Student: The target is a bacterial heavy metal-responsive transcriptional regulator: MSEMKIGQLAKASGVKTDTVRYYETLKLIEPAGRTRSGYRVYDEAAVDRITFIRRSKSLGFKLSEITSLLELQTSQTASCEDMLLRTKAKIKEAEENIQYLKRMRNALESLAADCPGGAQPLTECPILDYLAASTIEMNNK

The starting nanobody, numbered sequentially, is: QVQLQESGGGLVQAGGSLRLSCAASGNIDSNDPMGWYRQAPGKEREFVAAILSESYIVYADSVKGRFTISRDNAKNTVYLQMNSLKPEDTAVYYCASIEVNYWGQGTQVTVSS

Tutor: All structures and binding changes here come from computational predictions, not measurements.

Student: The first step changes the binder's proline 33 to alanine, serine 53 to threonine, serine 55 to arginine and valine 100 to asparagine. Pro33 grazes the target's Leu63, Ser53 rests on Ser64, Ser55 brushes Glu71, and Val100 has no lasting contact. Is the predicted effect on affinity positive, negative or null?

Tutor: Positive, so this becomes the reference, our design to beat. Thr53 still meets the target's Ser64, Ala33 and Asn100 make no stable contact, and Arg55 forms a salt bridge with Glu71. That charge pair may outweigh the binder's lost Leu52 packing on Leu26 and Glu99 hydrogen bond to Tyr22, but no substitution is isolated.

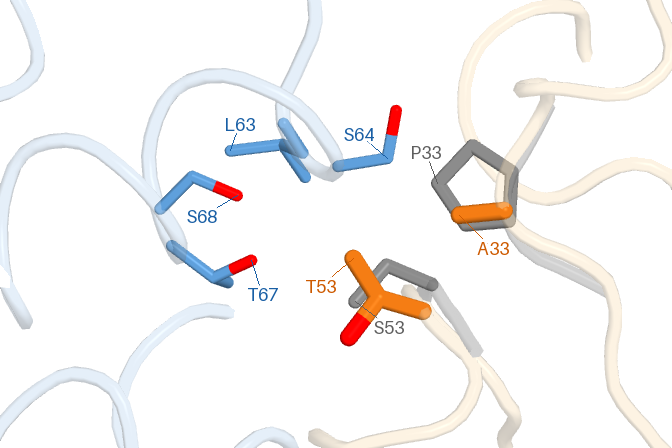
Serine 53 to threonine and proline 33 to alanine near the target's Leu63 and Ser64, with old side chains gray, new ones orange and target residues blue. Only one of the repeated predictions is pictured each time, with dashes for its possible hydrogen bonds; the text follows the consensus of the predictions, so the two can differ.

Student: Next come aspartate 32 to glutamate, leucine 52 to methionine, valine 58 to tryptophan and glutamate 99 to aspartate. On the target, Asp32 pairs with Lys62, Leu52 skims Leu26, Leu63, Ser64 and Thr67, and Val58 lies against Leu26 and Lys27. Glu99 pairs with Lys57, touches Lys62 and hydrogen-bonds to Leu63's backbone. Is predicted binding more or less avid?

Tutor: Far less avid, with no reliable pose. Both acids keep their charge, so altered reach or added bulk may be responsible.

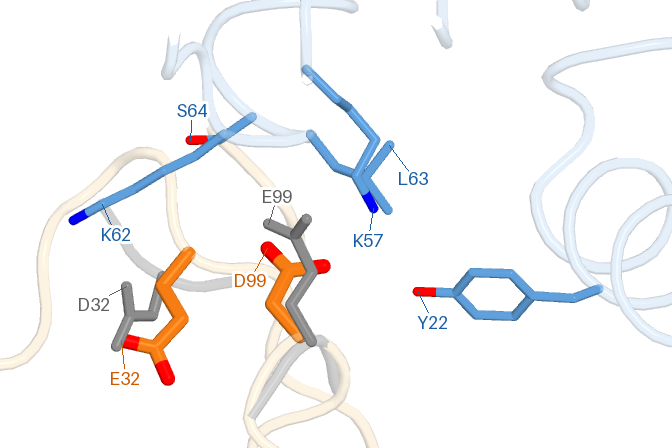
Glutamate 99 to aspartate and aspartate 32 to glutamate, overlaid on the reference pose near the target's Lys57 and Lys62.

Student: Take tyrosine 56 to leucine with glutamate 99 to glycine. Tyr56 hydrogen-bonds to the target's backbone at Leu26 and Lys27 and contacts Leu28 and Thr67. Is modelled binding preserved, improved or reduced?

Tutor: Reduced. Leu56 sits against the target's Leu26 and Thr67, Gly99 only grazes Tyr22, and the binder's Asn31 gains contact with Leu63. Both substitutions remove polar bonds, which probably explains the loss.

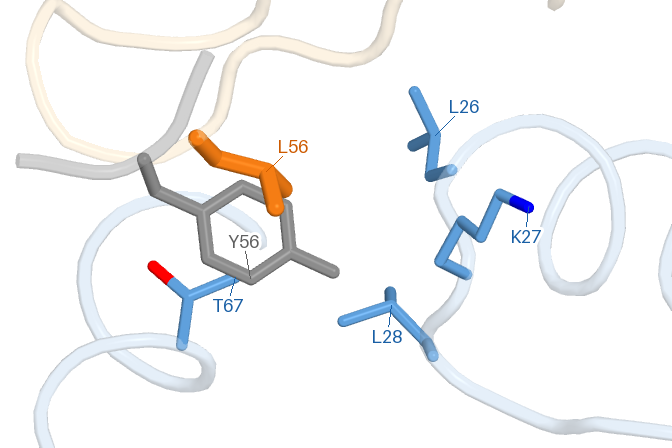
Tyrosine 56 to leucine beside the target's Leu26, Lys27, Leu28 and Thr67.

Student: Consider aspartate 32 to leucine, leucine 52 to lysine, threonine 53 to serine and glutamate 99 to serine. These residues meet the target around Lys62, Leu63 and Ser64. Is stronger binding predicted?

Tutor: No, it appears much weaker, and no placement is trustworthy. Removing two salt-bridging acids while putting charge near the target's leucines could each contribute.

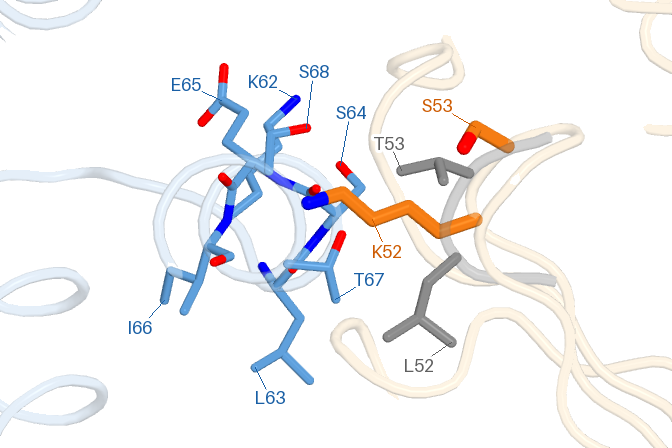
Leucine 52 to lysine and threonine 53 to serine, overlaid on the reference pose near the target's Leu63, Ser64 and Thr67.

Student: What about isoleucine 28 to leucine and isoleucine 98 to leucine? Ile28 has no regular contact, while Ile98 leans on the target's Tyr22. A predicted gain or loss?

Tutor: Seemingly a gain, and the new reference. Leu28 stays out of contact, and Leu98 lightly touches the target's Tyr22, Leu26 and Leu63. The binder's Ala33 now packs against Leu63, Leu52 against Leu26 and Thr53 against Thr67, suggesting a snugger overall fit.

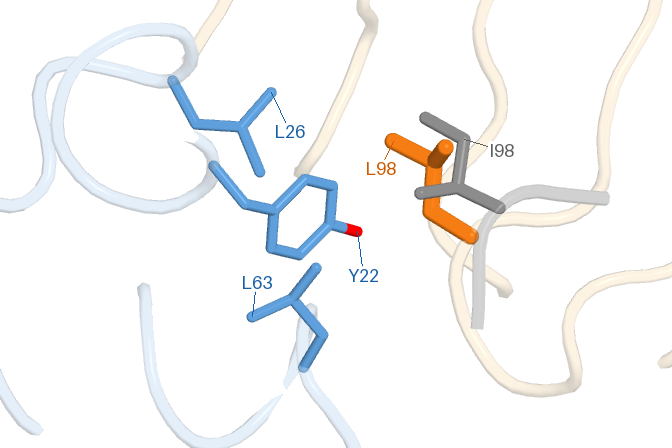
Isoleucine 98 to leucine near the target's Tyr22, Leu26 and Leu63.

Student: Now tyrosine 56 to tryptophan and glutamate 99 to asparagine. Tyr56 has its two backbone bonds, and Glu99 here hydrogen-bonds to the target's Leu63 and Ser64. Which way does predicted affinity move?

Tutor: Down. Trp56 keeps the bond to the target's Leu26 and reaches Glu71, while Asn99 rests on Tyr22. The binder shifts, bringing its Ala33 to Tyr22 but breaking both salt bridges to Lys62 and Asn31's backbone bond to Ser64. Those losses probably dominate.

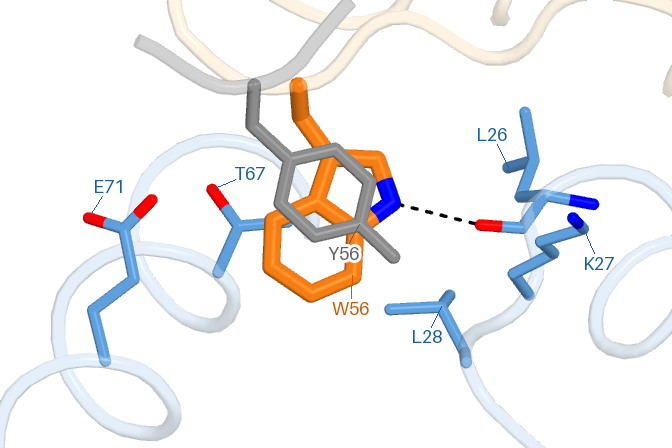
Tyrosine 56 to tryptophan near the target's Leu26, Thr67 and Glu71.

Student: Suppose we combine aspartate 32 to serine, leucine 52 to glutamate, tyrosine 56 to methionine and glutamate 99 to serine. Leu52 now nestles against the target's Leu26, Leu28 and Thr67, and the others make the polar bonds described. More or less avid in the model?

Tutor: Much less, without a dependable pose. Several polar anchors go and a charge enters an oily patch, so the causes are inseparable.

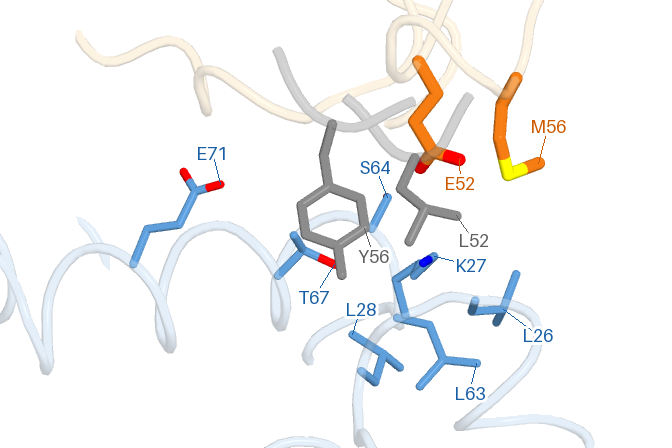
Leucine 52 to glutamate and tyrosine 56 to methionine near the target's Leu26, Leu28 and Thr67.

Student: And tyrosine 56 to leucine alone, at the target's Leu26 and Lys27 backbone? Is predicted binding preserved, improved or reduced?

Tutor: Greatly reduced, with no convincing pose. Leucine's side chain cannot hydrogen-bond, which likely matters here. The contacts don't explain why the earlier Leu56 variant kept a pose.

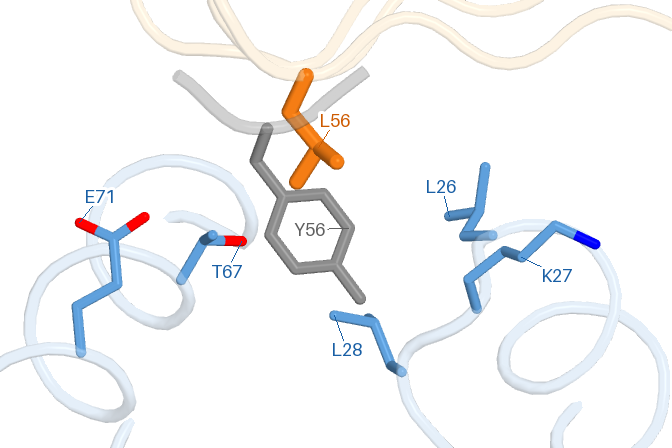
Tyrosine 56 to leucine facing the target's Leu26, Lys27 and Leu28.

Student: Leucine 52 to arginine changes the residue lying on the target's Leu26, Leu28 and Thr67. Is it predicted to bind more strongly?

Tutor: No, far more weakly, and its position is uncertain. A long, charged side chain probably suits this largely nonpolar patch poorly.

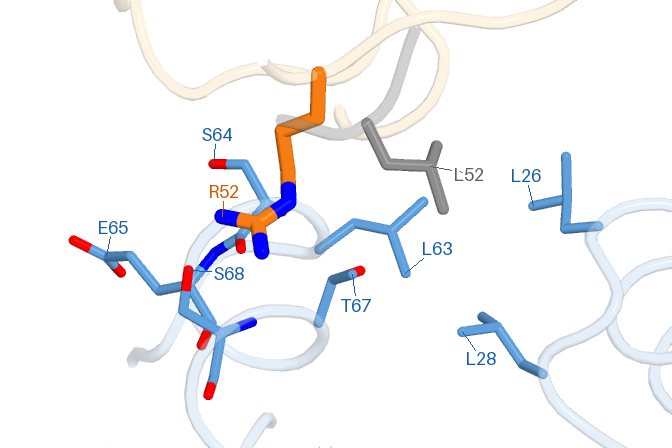
Leucine 52 to arginine, overlaid on the reference pose near the target's Leu26, Leu28 and Thr67.

Student: Aspartate 29 to glutamine alters a salt-bridge partner of the target's Lys62. Is that a computed gain or loss?

Tutor: Seemingly a wash, so the reference stands. Gln29 only brushes Lys62. Perhaps the binder's Asp32, which also pairs with that lysine, suffices.

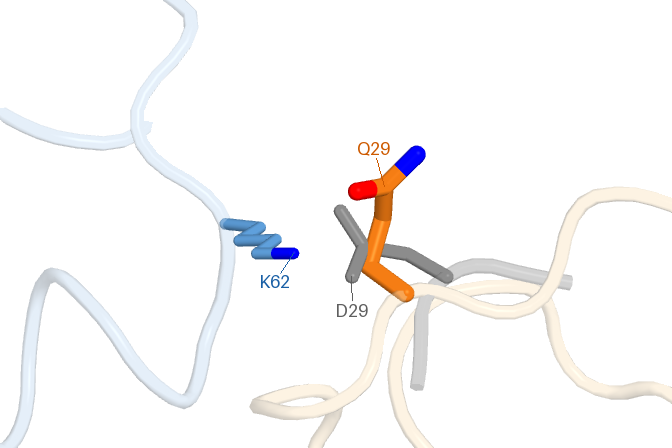
Aspartate 29 to glutamine beside the target's Lys62.

Student: Next are tyrosine 56 to proline, at the target's Leu26 and Lys27, and leucine 98 to alanine, lightly touching Tyr22, Leu26 and Leu63. Is the predicted effect positive, negative or null?

Tutor: Strongly negative, with no credible pose. Proline offers no hydrogen-bond donor and may distort the binder's CDR2 loop, though the smaller Ala98 could contribute.

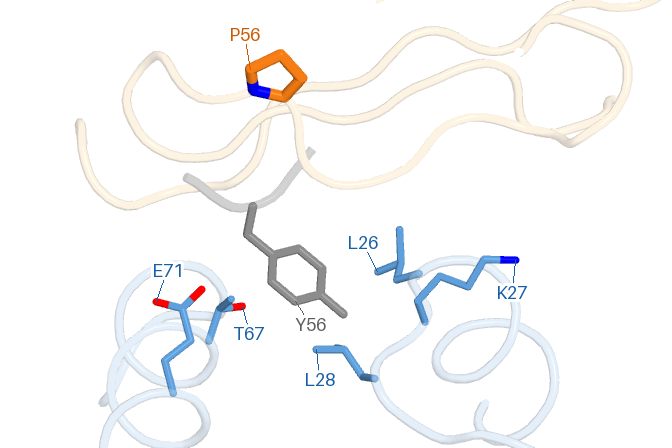
Tyrosine 56 to proline, overlaid on the reference pose near the target's Leu26 and Lys27.

Student: With leucine 52 to tyrosine, at the target's Leu26, Leu28 and Thr67, is modelled binding more or less avid?

Tutor: Far less, and no pose is reliable. Tyrosine is uncharged, so size and shape probably matter here too.

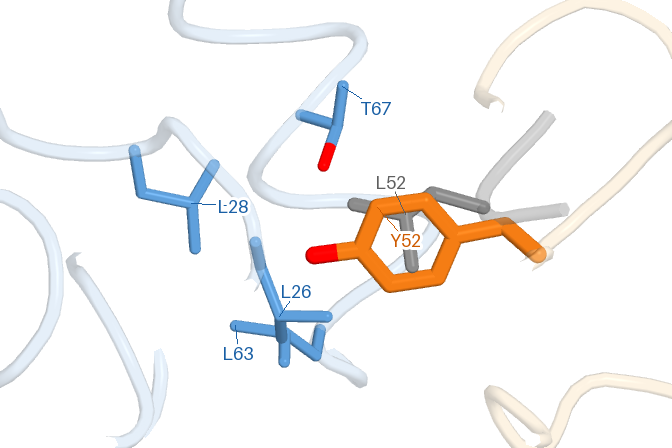
Leucine 52 to tyrosine among the target's Leu26, Leu28, Leu63 and Thr67.

Student: Take alanine 33 to tyrosine and threonine 53 to phenylalanine. Ala33 touches the target's Leu63, and Thr53 its Ser64 and Thr67. How does predicted binding fare?

Tutor: It is sharply reduced, with no clear placement. Either ring could crowd the target's helix.

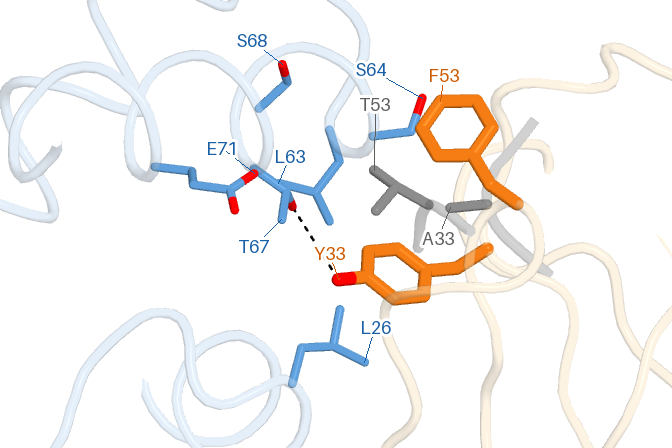
Alanine 33 to tyrosine and threonine 53 to phenylalanine near the target's Leu63, Ser64 and Thr67.

Student: Is threonine 53 to lysine alone, against the target's Ser64 and Thr67, predicted to bind more strongly?

Tutor: No, much more weakly, lacking a trustworthy pose. Although the target's Glu71 is nearby, this spot seems to need a short side chain.

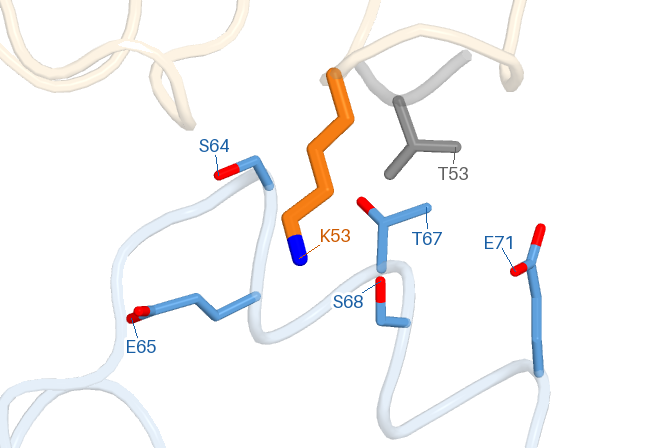
Threonine 53 to lysine, overlaid on the reference pose near the target's Ser64, Thr67 and Glu71.

Student: Is tyrosine 56 to glutamate, where the hydroxyl faces the target's Leu26 and Lys27 backbone, a predicted gain or loss?

Tutor: Seemingly a large loss, with the pose unresolved. Charged glutamate cannot donate a hydrogen bond to a backbone carbonyl and has no ring to pack, which may explain it.

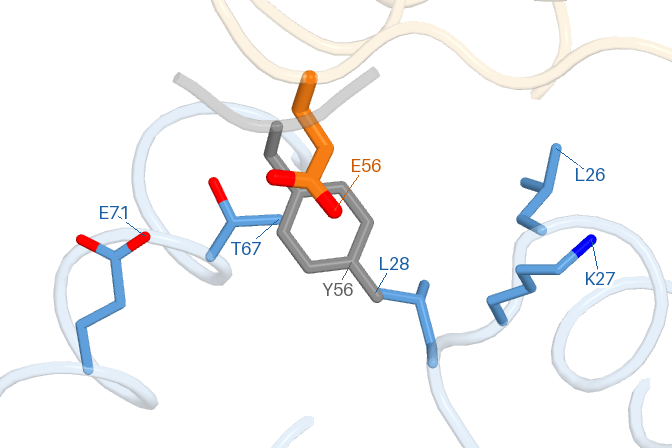
Tyrosine 56 to glutamate near the target's Leu26, Lys27 and Glu71.

Student: Now aspartate 32 to proline, arginine 55 to proline, tyrosine 56 to phenylalanine and valine 58 to threonine. The first two residues pair with the target's Lys62 and Glu71, and the others meet Leu26 and Lys27. What is the expected effect on affinity?

Tutor: Very negative, with no dependable pose. Two salt-bridging residues and a hydroxyl disappear, and prolines constrain two loops, so phenylalanine cannot be judged separately.

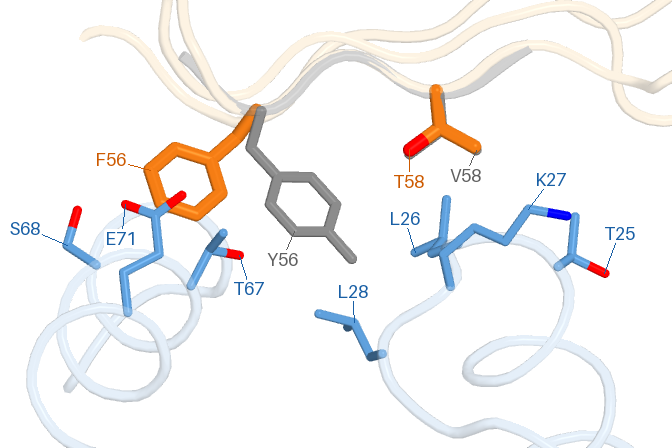
Tyrosine 56 to phenylalanine and valine 58 to threonine, overlaid on the reference pose near the target's Leu26 and Lys27.

Student: Tyrosine 56 to histidine changes the ring that bonds to the target's Leu26 and Lys27 and touches Leu28 and Thr67. Is predicted binding more or less avid?

Tutor: More avid, making this the reference. His56 keeps the backbone bond to the target's Leu26 and packs against Lys27 and Thr67. The binder's Thr53 gains contact with Ser68 and a hydrogen bond to Glu71. A smaller ring that still donates a hydrogen bond may let the loop settle closer.

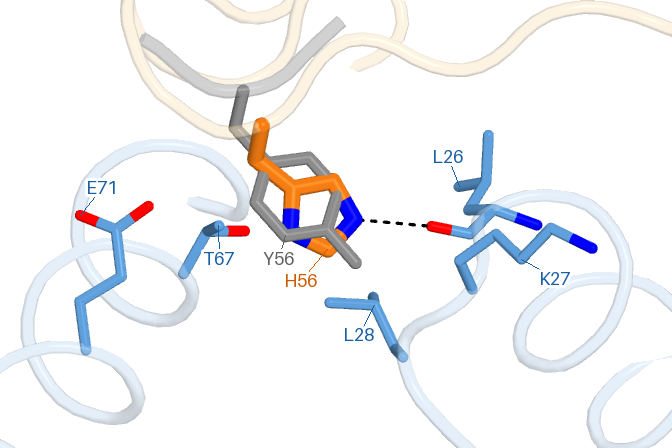
Tyrosine 56 to histidine beside the target's Leu26, Lys27 and Thr67.

Student: Which design is best overall?

Tutor: That one, with a confidently modelled interface and far better predicted binding than the start: QVQLQESGGGLVQAGGSLRLSCAASGNLDSNDAMGWYRQAPGKEREFVAAILTERHIVYADSVKGRFTISRDNAKNTVYLQMNSLKPEDTAVYYCASLENNYWGQGTQVTVSS

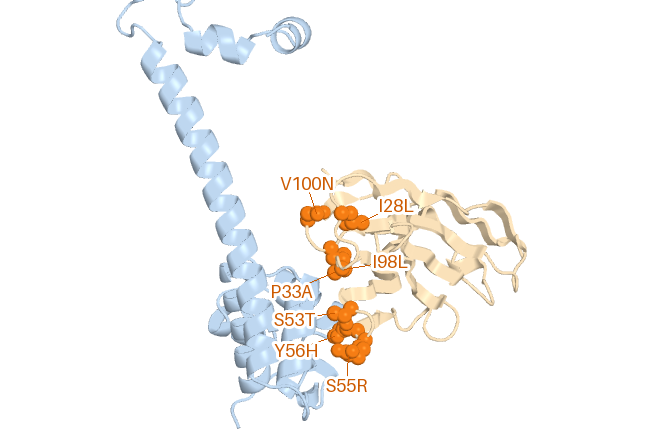
The final complex, with the target pale blue, the binder pale orange and side chains differing from the start as orange spheres.

Student: What does this target want from a binder?

Tutor: The predictions favor nonpolar cover for the target's Thr25, Leu26 and Leu28, supplied by the binder's Phe47, Val58 and Leu52. They favor a modest, hydrogen-bond-donating ring at binder position 56, histidine over tyrosine, and small residues at 33 and 53 against the target's helix.

Around these, the binder's Arg55 pairs with Glu71, Asp29 and Asp32 with Lys62, and Asn31 and Glu99 bond to Ser64. Asp29 appears dispensable. Every variant replacing Asp32 or Glu99 fares worse, though neither is changed alone. The predictions argue against charge or a bulky ring at 52, long or large side chains at 53, and leucine or glutamate at 56.